# Fitting a nanobody to an NtrC family response regulator

A phenylalanine sits on a helix of the target, a DNA-binding NtrC family response regulator from Sphingomonas, amid nonpolar neighbours and several acidic residues. Which nanobody side chains suit this surface?

Target sequence: MGQSNPIGSNTVLIVEPEALVRFDMIAFFEEREWRVYEAEDADQAMDILDQRKDIRVVLIDAMASGRMDGLKLAHYVRERFPPTLLFVVSGNAPIPQDALPQKATFLPKPFDLHRVMRQIEQSPVTP

Starting nanobody: EVQLVESGGGLVQAGGSLRLSCAASGFTFSDYYMGWYRQAPGKQRVVVASITPSDGKGYPDSVKGRFTISRDNAKNTVYLQMNSLKPEDTAVYYCAKSGGDRSGRAHWGQGTQVTVSS

Modelled complex:
């Protein structure tokens, strides 16, 4: 049970419009020695994704805005970066399962980042 | 050698006020998010204030309207003004720095105790 760093980087992209929540998420992952990229909207997130191909985990607030909303961004990530572990976060009404990208985990706010990390650590690096 | 040193904690009666300070060194202060967390005995550490490099501020509902974060980039210091204190605000308060996209690590101060008596 030793290996906590599977093939691929411990790199996360956080797409979160609320500065308080974004700060808390950044601090959580950085304390655990992850490299964190952060974006407050979908446009910033798209720029990061175009430049970085080693992102293992993406957490997206469904209310993120820009040229596309957070839910559409989640679908974009699933289509273009299929090995990525994808979490869709919402503080509003629940998102129907049919609206979520395949194999995305839905997280209602407030959510426990420790549970998110356990899920990440239990997931094998997909091809 | 990032250092974050909190001060200003103490014992205060309910309804009172305290101002916490966090002196920062070892990094380019103005580039980073700064924040305050608190941890009550037996509970998880939780964020109570954040401030962006561009002075954007955030608070959870439990302290909104009572707590105010500010930063002084010339003094490399972040502050937390706490008003209308309640016994449930009793905790160790920690100053925190984000690492951001510079591949740094989040750093924490040693904490300062705030005790609010009824």
């Amino acid at each position: 049970m030793g290996q906590s760093n599977p093939i691929g980087s411990n790199t996360v992209l956080i797409v979160e419009p609320e500065a308080l929540v974004r700060f808390d998420m950044i601090a959580f992952f950085e304390e655990r020695e992850w490299r964190v990229y952060e974006a407050e909207d979908a446009d910033q997130a798209m720029d990061i994704l175009d430049q970085r191909k080693d992102i293992r985990v993406v957490l997206i607030d469904a209310m993120a805005s820009g040229r596309m909303d957070g839910l559409k961004l989640a679908h974009y990530v699933r289509e273009r970066f299929p090995p990525t572990l994808l979490f869709v976060v919402s503080g509003n009404a629940p998102i129907p399962q049919d609206a979520l990208p395949q194999k995305a985990t839905f997280l209602p706010k407030p959510f426990d980042l420790h549970r998110v990390m356990r899920q990440i650590e239990q997931s094998p690096v997909t091809p | 050698e990032v250092q974050l040193v909190e001060s200003g904690g103490g014992l205060v009666q309910a309804g009172g006020s305290l101002r916490l300070s966090c002196a920062a060194s070892g990094f380019t202060f103005s580039d980073y998010y700064m924040g305050w967390y608190r941890q009550a005995p037996g509970k998880q550490r939780v964020v109570v204030a954040s401030i962006t490099p561009s002075d954007g501020k955030g608070y959870p509902d439990s302290v909104k309207g009572r707590f105010t974060i500010s930063r002084d980039n010339a003094k490399n210091t972040v502050y937390l003004q706490m008003n209308s204190l309640k016994p449930e605000d009793t905790a160790v308060y920690y100053c925190a720095k984000s690492g951001g996209d510079r591949s740094g690590r989040a750093h924490w101060g040693q904490g300062t105790q705030v005790t609010v008596s009824s």

That phenylalanine, target F23, initially meets nanobody Y33, Y37, V47, S50 and S98. Numbering is sequential along each chain rather than following an antibody scheme. Each step changes the parent sequence, the best nanobody so far, and is compared with it. Structures and outcomes alike are computed predictions, with nothing measured in a lab.

## Step 1: G35W and S98I

Binder G35 in CDR1 grazes target F23, and S98 in CDR3 rests against it. Would the G35W/S98I variant outcompete the parent sequence?

Result: No, it is predicted to lose badly, with no reliable pose. Tryptophan may not fit beside F23, though neither change is tested alone.

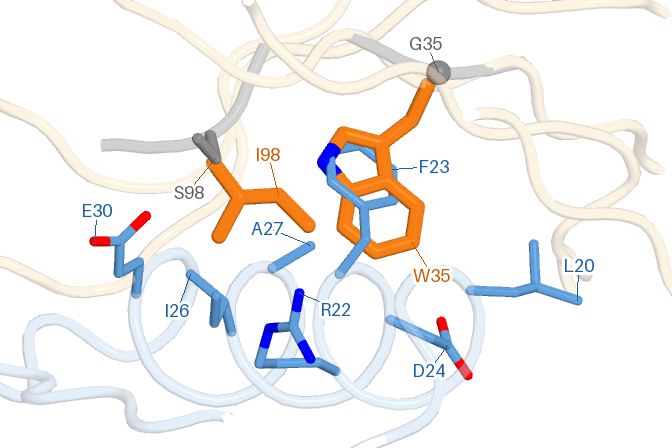
S98I and G35W overlaid on the parent's pose, with old side chains gray, new ones orange and target residues, including F23, I26 and A27, blue. The close-ups each come from a single predicted structure, whose polar contacts are dashed; the discussion ignores those that don't recur across predictions.

## Step 2: Y33Q and S103G

Binder Y33 in CDR1 hydrogen-bonds to target R22 and E38 and lies against F23 and E38; S103 in CDR3 has no lasting contact. Do Y33Q and S103G sacrifice binding strength?

Result: No, predicted strength improves, and both changes carry forward. Q33 keeps the F23 contact and E38 bond, while G103 stays free. Binder A96 now meets target F23 as V47 leaves it, W108 reaches target A27, and A106's backbone bonds to target E30. The slimmer glutamine may let the nanobody settle better, though glycine's flexibility could contribute.

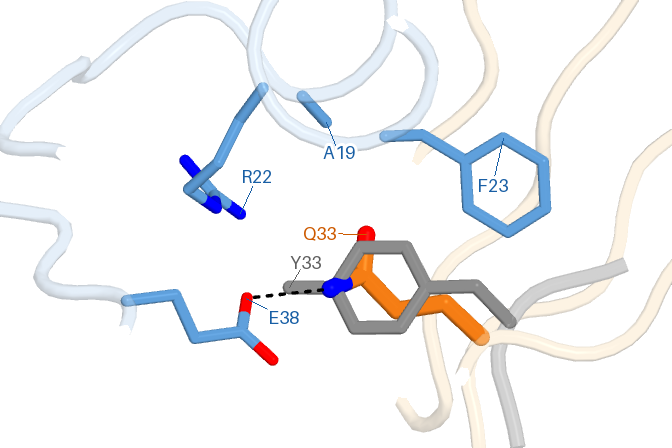
Y33Q beside target R22, F23 and E38.

## Step 3: Q33L and D101R

Binder Q33 touches target F23 and bonds to E38, an acid that also lies near the like-charged D101 of CDR3. Does the Q33L/D101R variant bind less well than the parent sequence?

Result: Yes, far less well in the prediction, which finds no convincing placement. Leucine cannot hydrogen-bond to E38, and arginine may be too long despite its complementary charge.

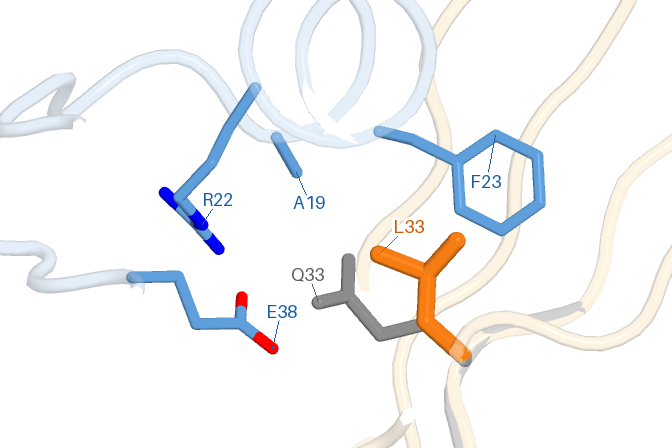
Q33L overlaid on the parent's pose, near target F23 and E38.

## Step 4: G58D and G99R

Binder G58 in CDR2 brushes target L20, and G99 in CDR3 bonds through its backbone to target E30. Would G58D with G99R outcompete the parent sequence?

Result: No, it is expected to lose heavily, and its pose is uncertain. Aspartate may suit nonpolar L20 poorly, while arginine could distort the loop at E30.

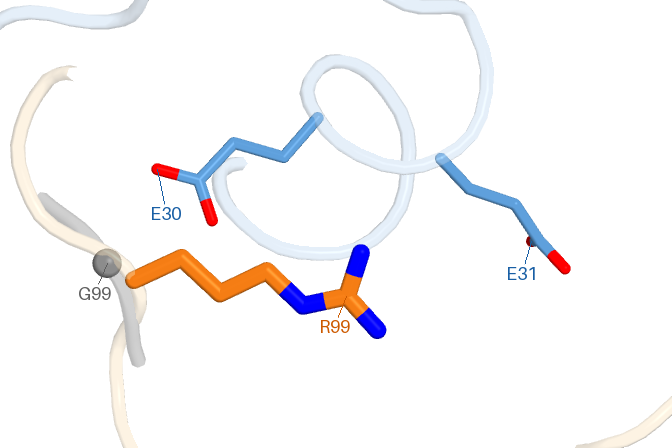
G99R overlaid on the parent's pose, near target E30 and E31.

## Step 5: Q33L and G99R

Binder Q33 contacts target F23 and E38, while G99 bonds to target E30. Do Q33L and G99R cost binding strength?

Result: Yes, predicted strength falls sharply. Neither new residue holds a steady contact. Binder R45 loses its salt bridge to target E31, and A96 and W108 leave target F23 and A27, respectively. Losing the hydrogen bonds probably lets the nanobody shift.

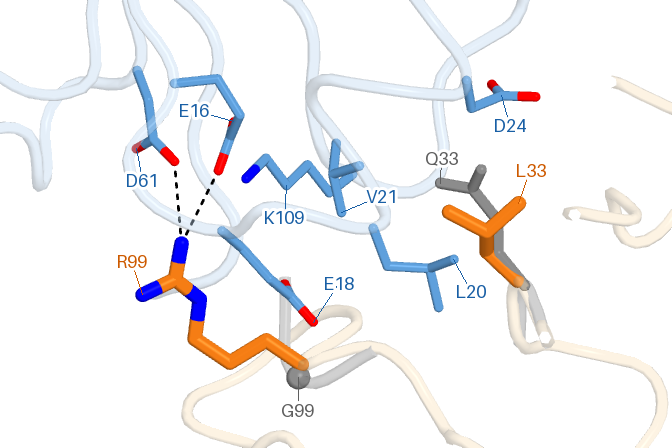
Q33L and G99R, with the parent overlaid on the new pose, near target L20, V21 and D24.

## Step 6: S50W and S98F

Binder S50 in CDR2 sits against target L20 and F23, and binder S98 also meets F23. Does the S50W/S98F variant bind less well?

Result: Yes, modelled binding is much poorer, without a dependable pose. Two aromatic rings probably overfill the space around F23.

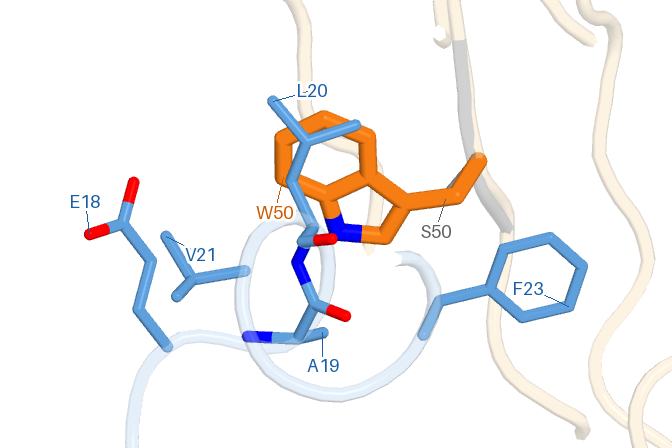
S50W overlaid on the parent's pose, near target L20 and F23.

## Step 7: T52V and G100R

Binder T52 in CDR2 skims target A19, and the backbone of G100 in CDR3 bonds to target E30. Would T52V with G100R beat the parent sequence?

Result: No, it is predicted to trail far behind. Arginine's bulk might disturb CDR3, but there is no trustworthy pose to show the cause.

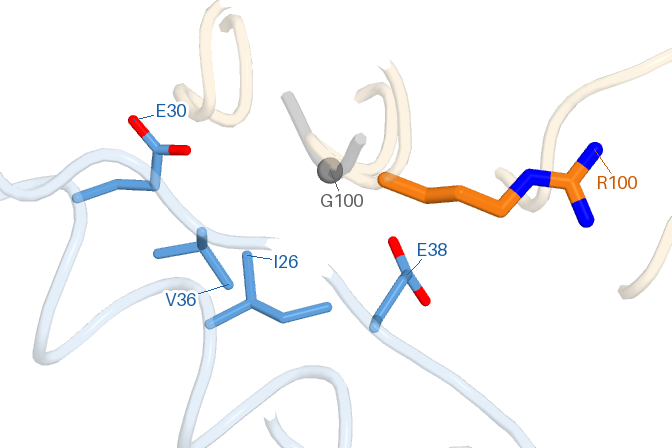
G100R beside target I26, E30, V36 and E38.

## Step 8: Q33V and S98Y

Binder Q33 and S98 both touch target F23, with Q33 also bonding to target E38. Do Q33V and S98Y sacrifice binding strength?

Result: Yes, much of the computed strength goes, and no clear pose emerges. Valine cannot keep the E38 bond, and tyrosine may crowd the helix.

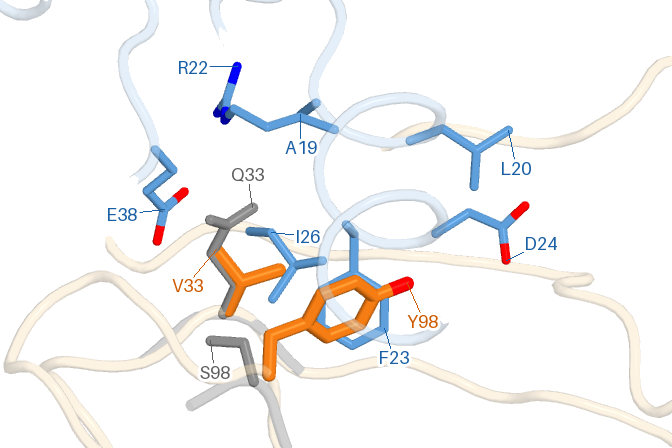
Q33V and S98Y overlaid on the parent's pose, near target F23, I26 and E38.

## Step 9: Q33I and D101R

Binder Q33 meets target F23 and E38, and binder D101 lies near that same acid. Does the Q33I/D101R variant bind more weakly?

Result: Yes, it is predicted to be far weaker, with its placement unresolved. As in step 3, a nonpolar residue at 33, arginine at 101 or both could be responsible.

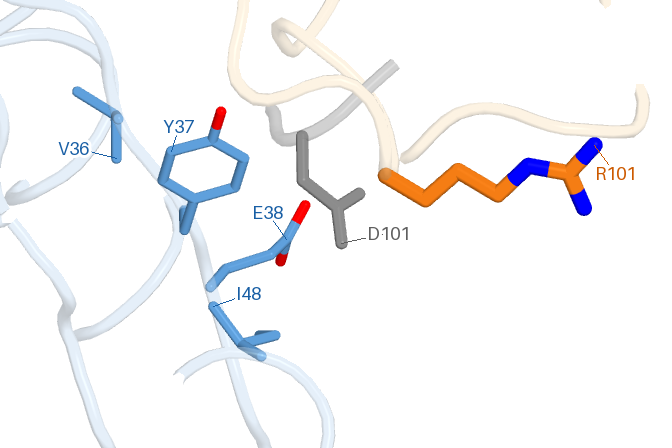
D101R overlaid on the parent's pose, near target V36, Y37 and E38.

## Step 10: Q33Y and D101H

Binder Q33 rests on target F23 and bonds to E38, whose charge may repel binder D101. Would Q33Y with D101H outcompete the parent sequence?

Result: No, it is expected to lose. Y33 bonds to target R22 and E38 and touches F23, I26 and E38, while H101 leans on target Y37. These added contacts do not explain the decline, although step 2 also favors the variant with glutamine.

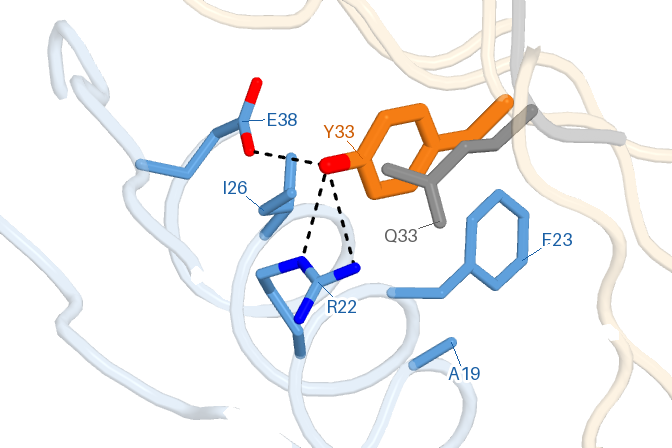
Q33Y beside target R22, F23, I26 and E38.

## Step 11: Q33Y and D101R

Binder Q33 again starts against target F23 and E38, with binder D101 near E38. Do Q33Y and D101R give up binding strength?

Result: Yes, the predicted loss is large, leaving no credible pose. Only residue 101 differs from step 10, so arginine fares worse than histidine here, perhaps because of its length.

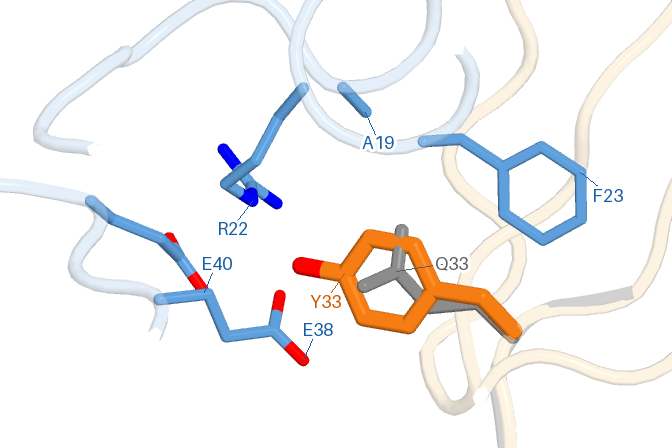
Q33Y overlaid on the parent's pose, near target R22, F23 and E38.

## Step 12: G35F and G58F

Binder G35 and G58 lightly touch target F23 and L20, respectively. Does the G35F/G58F variant bind less well than the parent sequence?

Result: Yes, modelled binding is far worse and the pose is doubtful. One or both glycines may provide room for the target's side chains that a ring would take away.

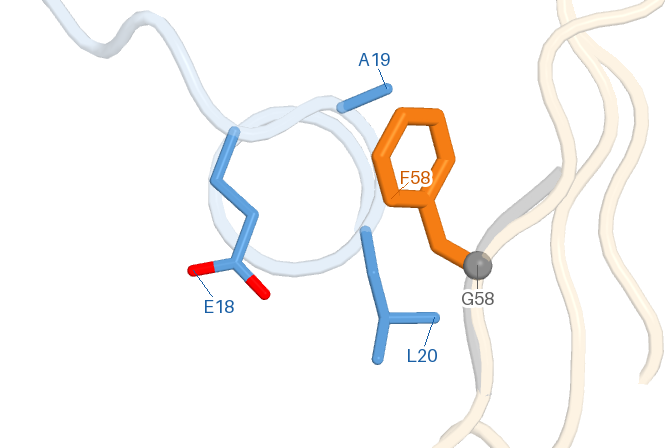
G58F overlaid on the parent's pose, near target E18, A19 and L20.

## Step 13: M34Y and S98I

Binder M34 in CDR1 only grazes target F23, while binder S98 lies against it. Would M34Y with S98I outcompete the parent sequence?

Result: Yes, by a wide predicted margin, and both changes carry forward. I98 spans target F23, I26 and A27, while Y34 still just brushes F23. Binder G100 and D101 gain backbone hydrogen bonds to target R35, though W108 leaves target A27. Isoleucine plausibly fills this nonpolar patch, but its effect is not separated from M34Y's. Its presence here points to G35W as the likelier problem in step 1.

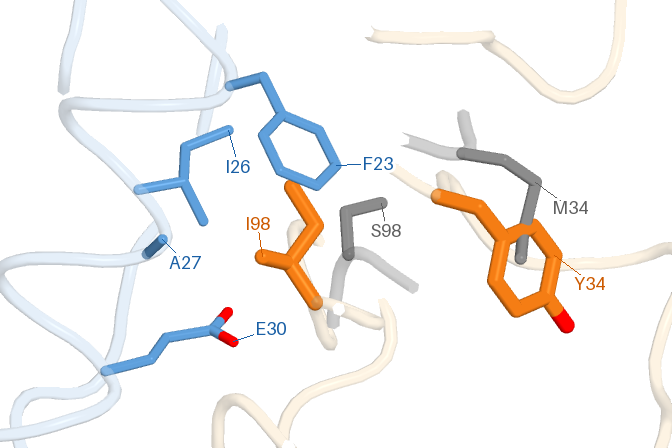
S98I and M34Y beside target F23, I26, A27 and E30.

## Step 14: S50D and D101I

Binder S50 touches target L20 and F23. Binder D101, still near target E38's charge, now bonds to that residue's backbone and to target R35. Do S50D and D101I sacrifice binding strength?

Result: Yes, computed strength drops steeply, with no settled pose. Burying a charge beside L20 and F23 is probably costly, and isoleucine lacks aspartate's hydrogen-bonding side chain.

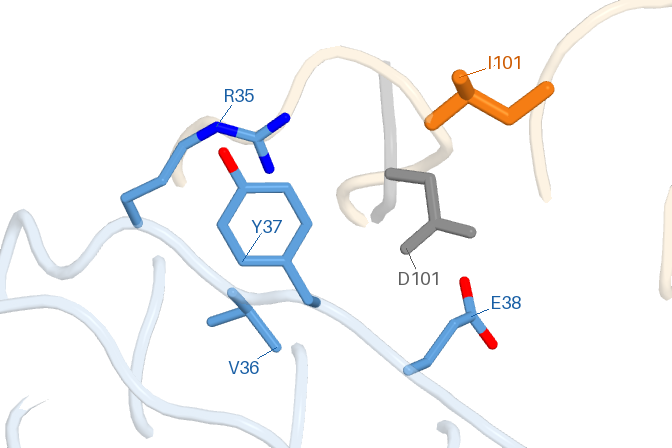
D101I overlaid on the parent's pose, near target R35, Y37 and E38.

## Step 15: G35P and S50L

Binder G35 skims target F23, and S50 meets target L20 and F23. Does the G35P/S50L variant bind less well?

Result: Yes, far less well by prediction, and it cannot be placed confidently. Proline may strain the nanobody's backbone, and leucine may be too large for serine's space.

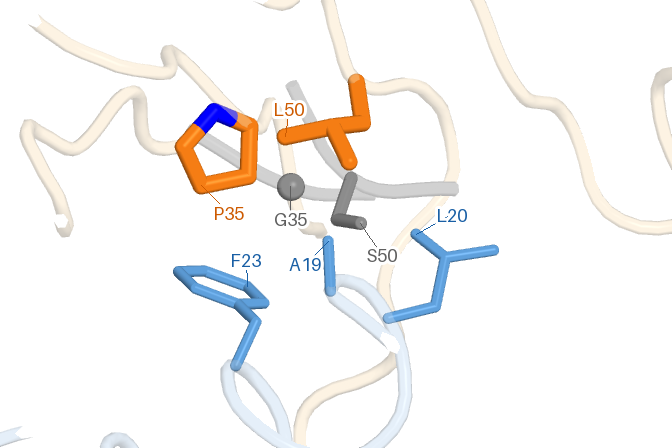
S50L and G35P beside target A19, L20 and F23.

## Step 16: Q33V and T52S

Binder Q33 contacts target F23 and E38, whereas T52 now has no consistent target partner. Would Q33V with T52S beat the parent sequence?

Result: No, it is predicted to lose by a long way, without a reliable pose. Since T52S is conservative, losing glutamine's E38 bond seems the likelier cause.

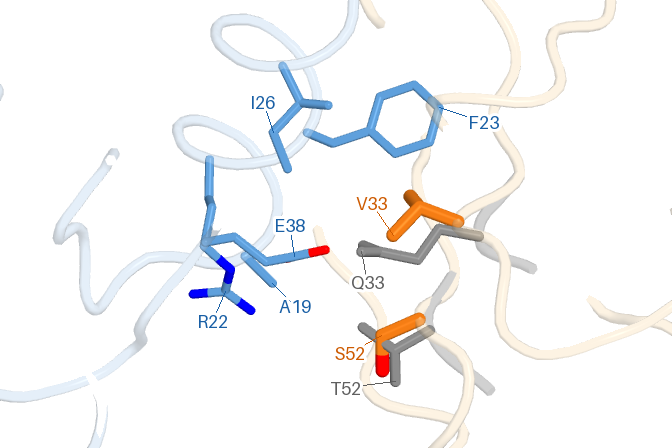
Q33V and T52S overlaid on the parent's pose, near target A19, F23 and E38.

## Step 17: G100D and A106V

In CDR3, binder G100 and A106 both make backbone bonds to target E30, and G100 another to target R35. Do G100D and A106V sacrifice binding strength?

Result: No, predicted strength is roughly preserved, but the parent sequence stays. V106 keeps its bond and nestles against target A27, E30 and E31. D100 has no steady contact, and binder D101 loses both its bond to target E38's backbone and its closeness to that charge. Gains and losses may cancel.

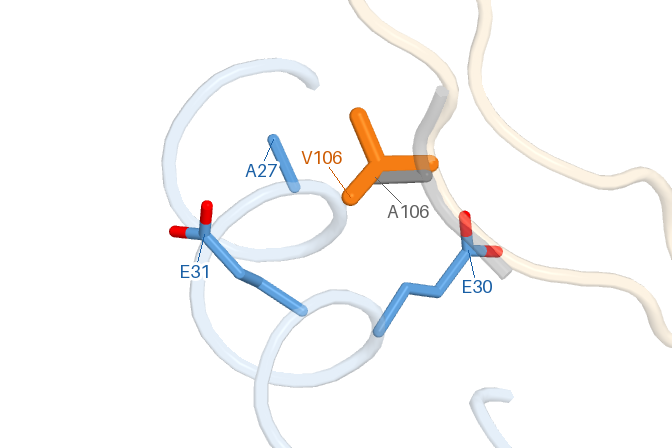
A106V beside target A27, E30 and E31.

## Which design ranks highest?

The step 13 variant, carrying Y33Q, M34Y, S98I and S103G, has a confidently modelled interface and is predicted to bind far better than the start.

Final nanobody: EVQLVESGGGLVQAGGSLRLSCAASGFTFSDYQYGWYRQAPGKQRVVVASITPSDGKGYPDSVKGRFTISRDNAKNTVYLQMNSLKPEDTAVYYCAKIGGDRGGRAHWGQGTQVTVSS

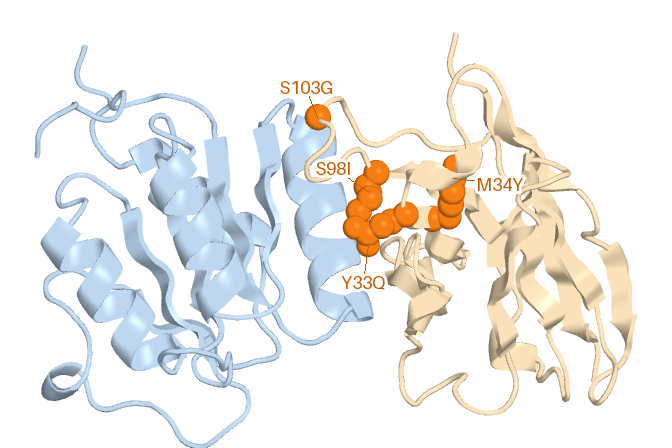
The whole final complex, with the target pale blue, the binder pale orange and side chains that differ from the start as orange spheres.

## What does this target want from a binder?

The predictions favor a close but uncrowded fit around target F23: a branched nonpolar isoleucine at binder 98, a polar glutamine at 33 reaching target E38, and small residues at 35, 50 and 58. Framework Y37, V47 and P60 together cover target L20, F23 and D24.

Around that core, binder R45 and W108 engage target E31, and R105 pairs with target E33. The CDR3 backbone at 99, 100, 101 and 106 supplies hydrogen bonds to target E30 and R35.

Since changes come in pairs, individual blame is tentative. The predictions nevertheless favor avoiding aliphatic residues at binder 33, aromatic rings at 35, 50, 58 or 98, proline at 35, leucine at 50, aspartate at 50 or 58, and arginine at 99 to 101, however inviting the target's nearby acids look.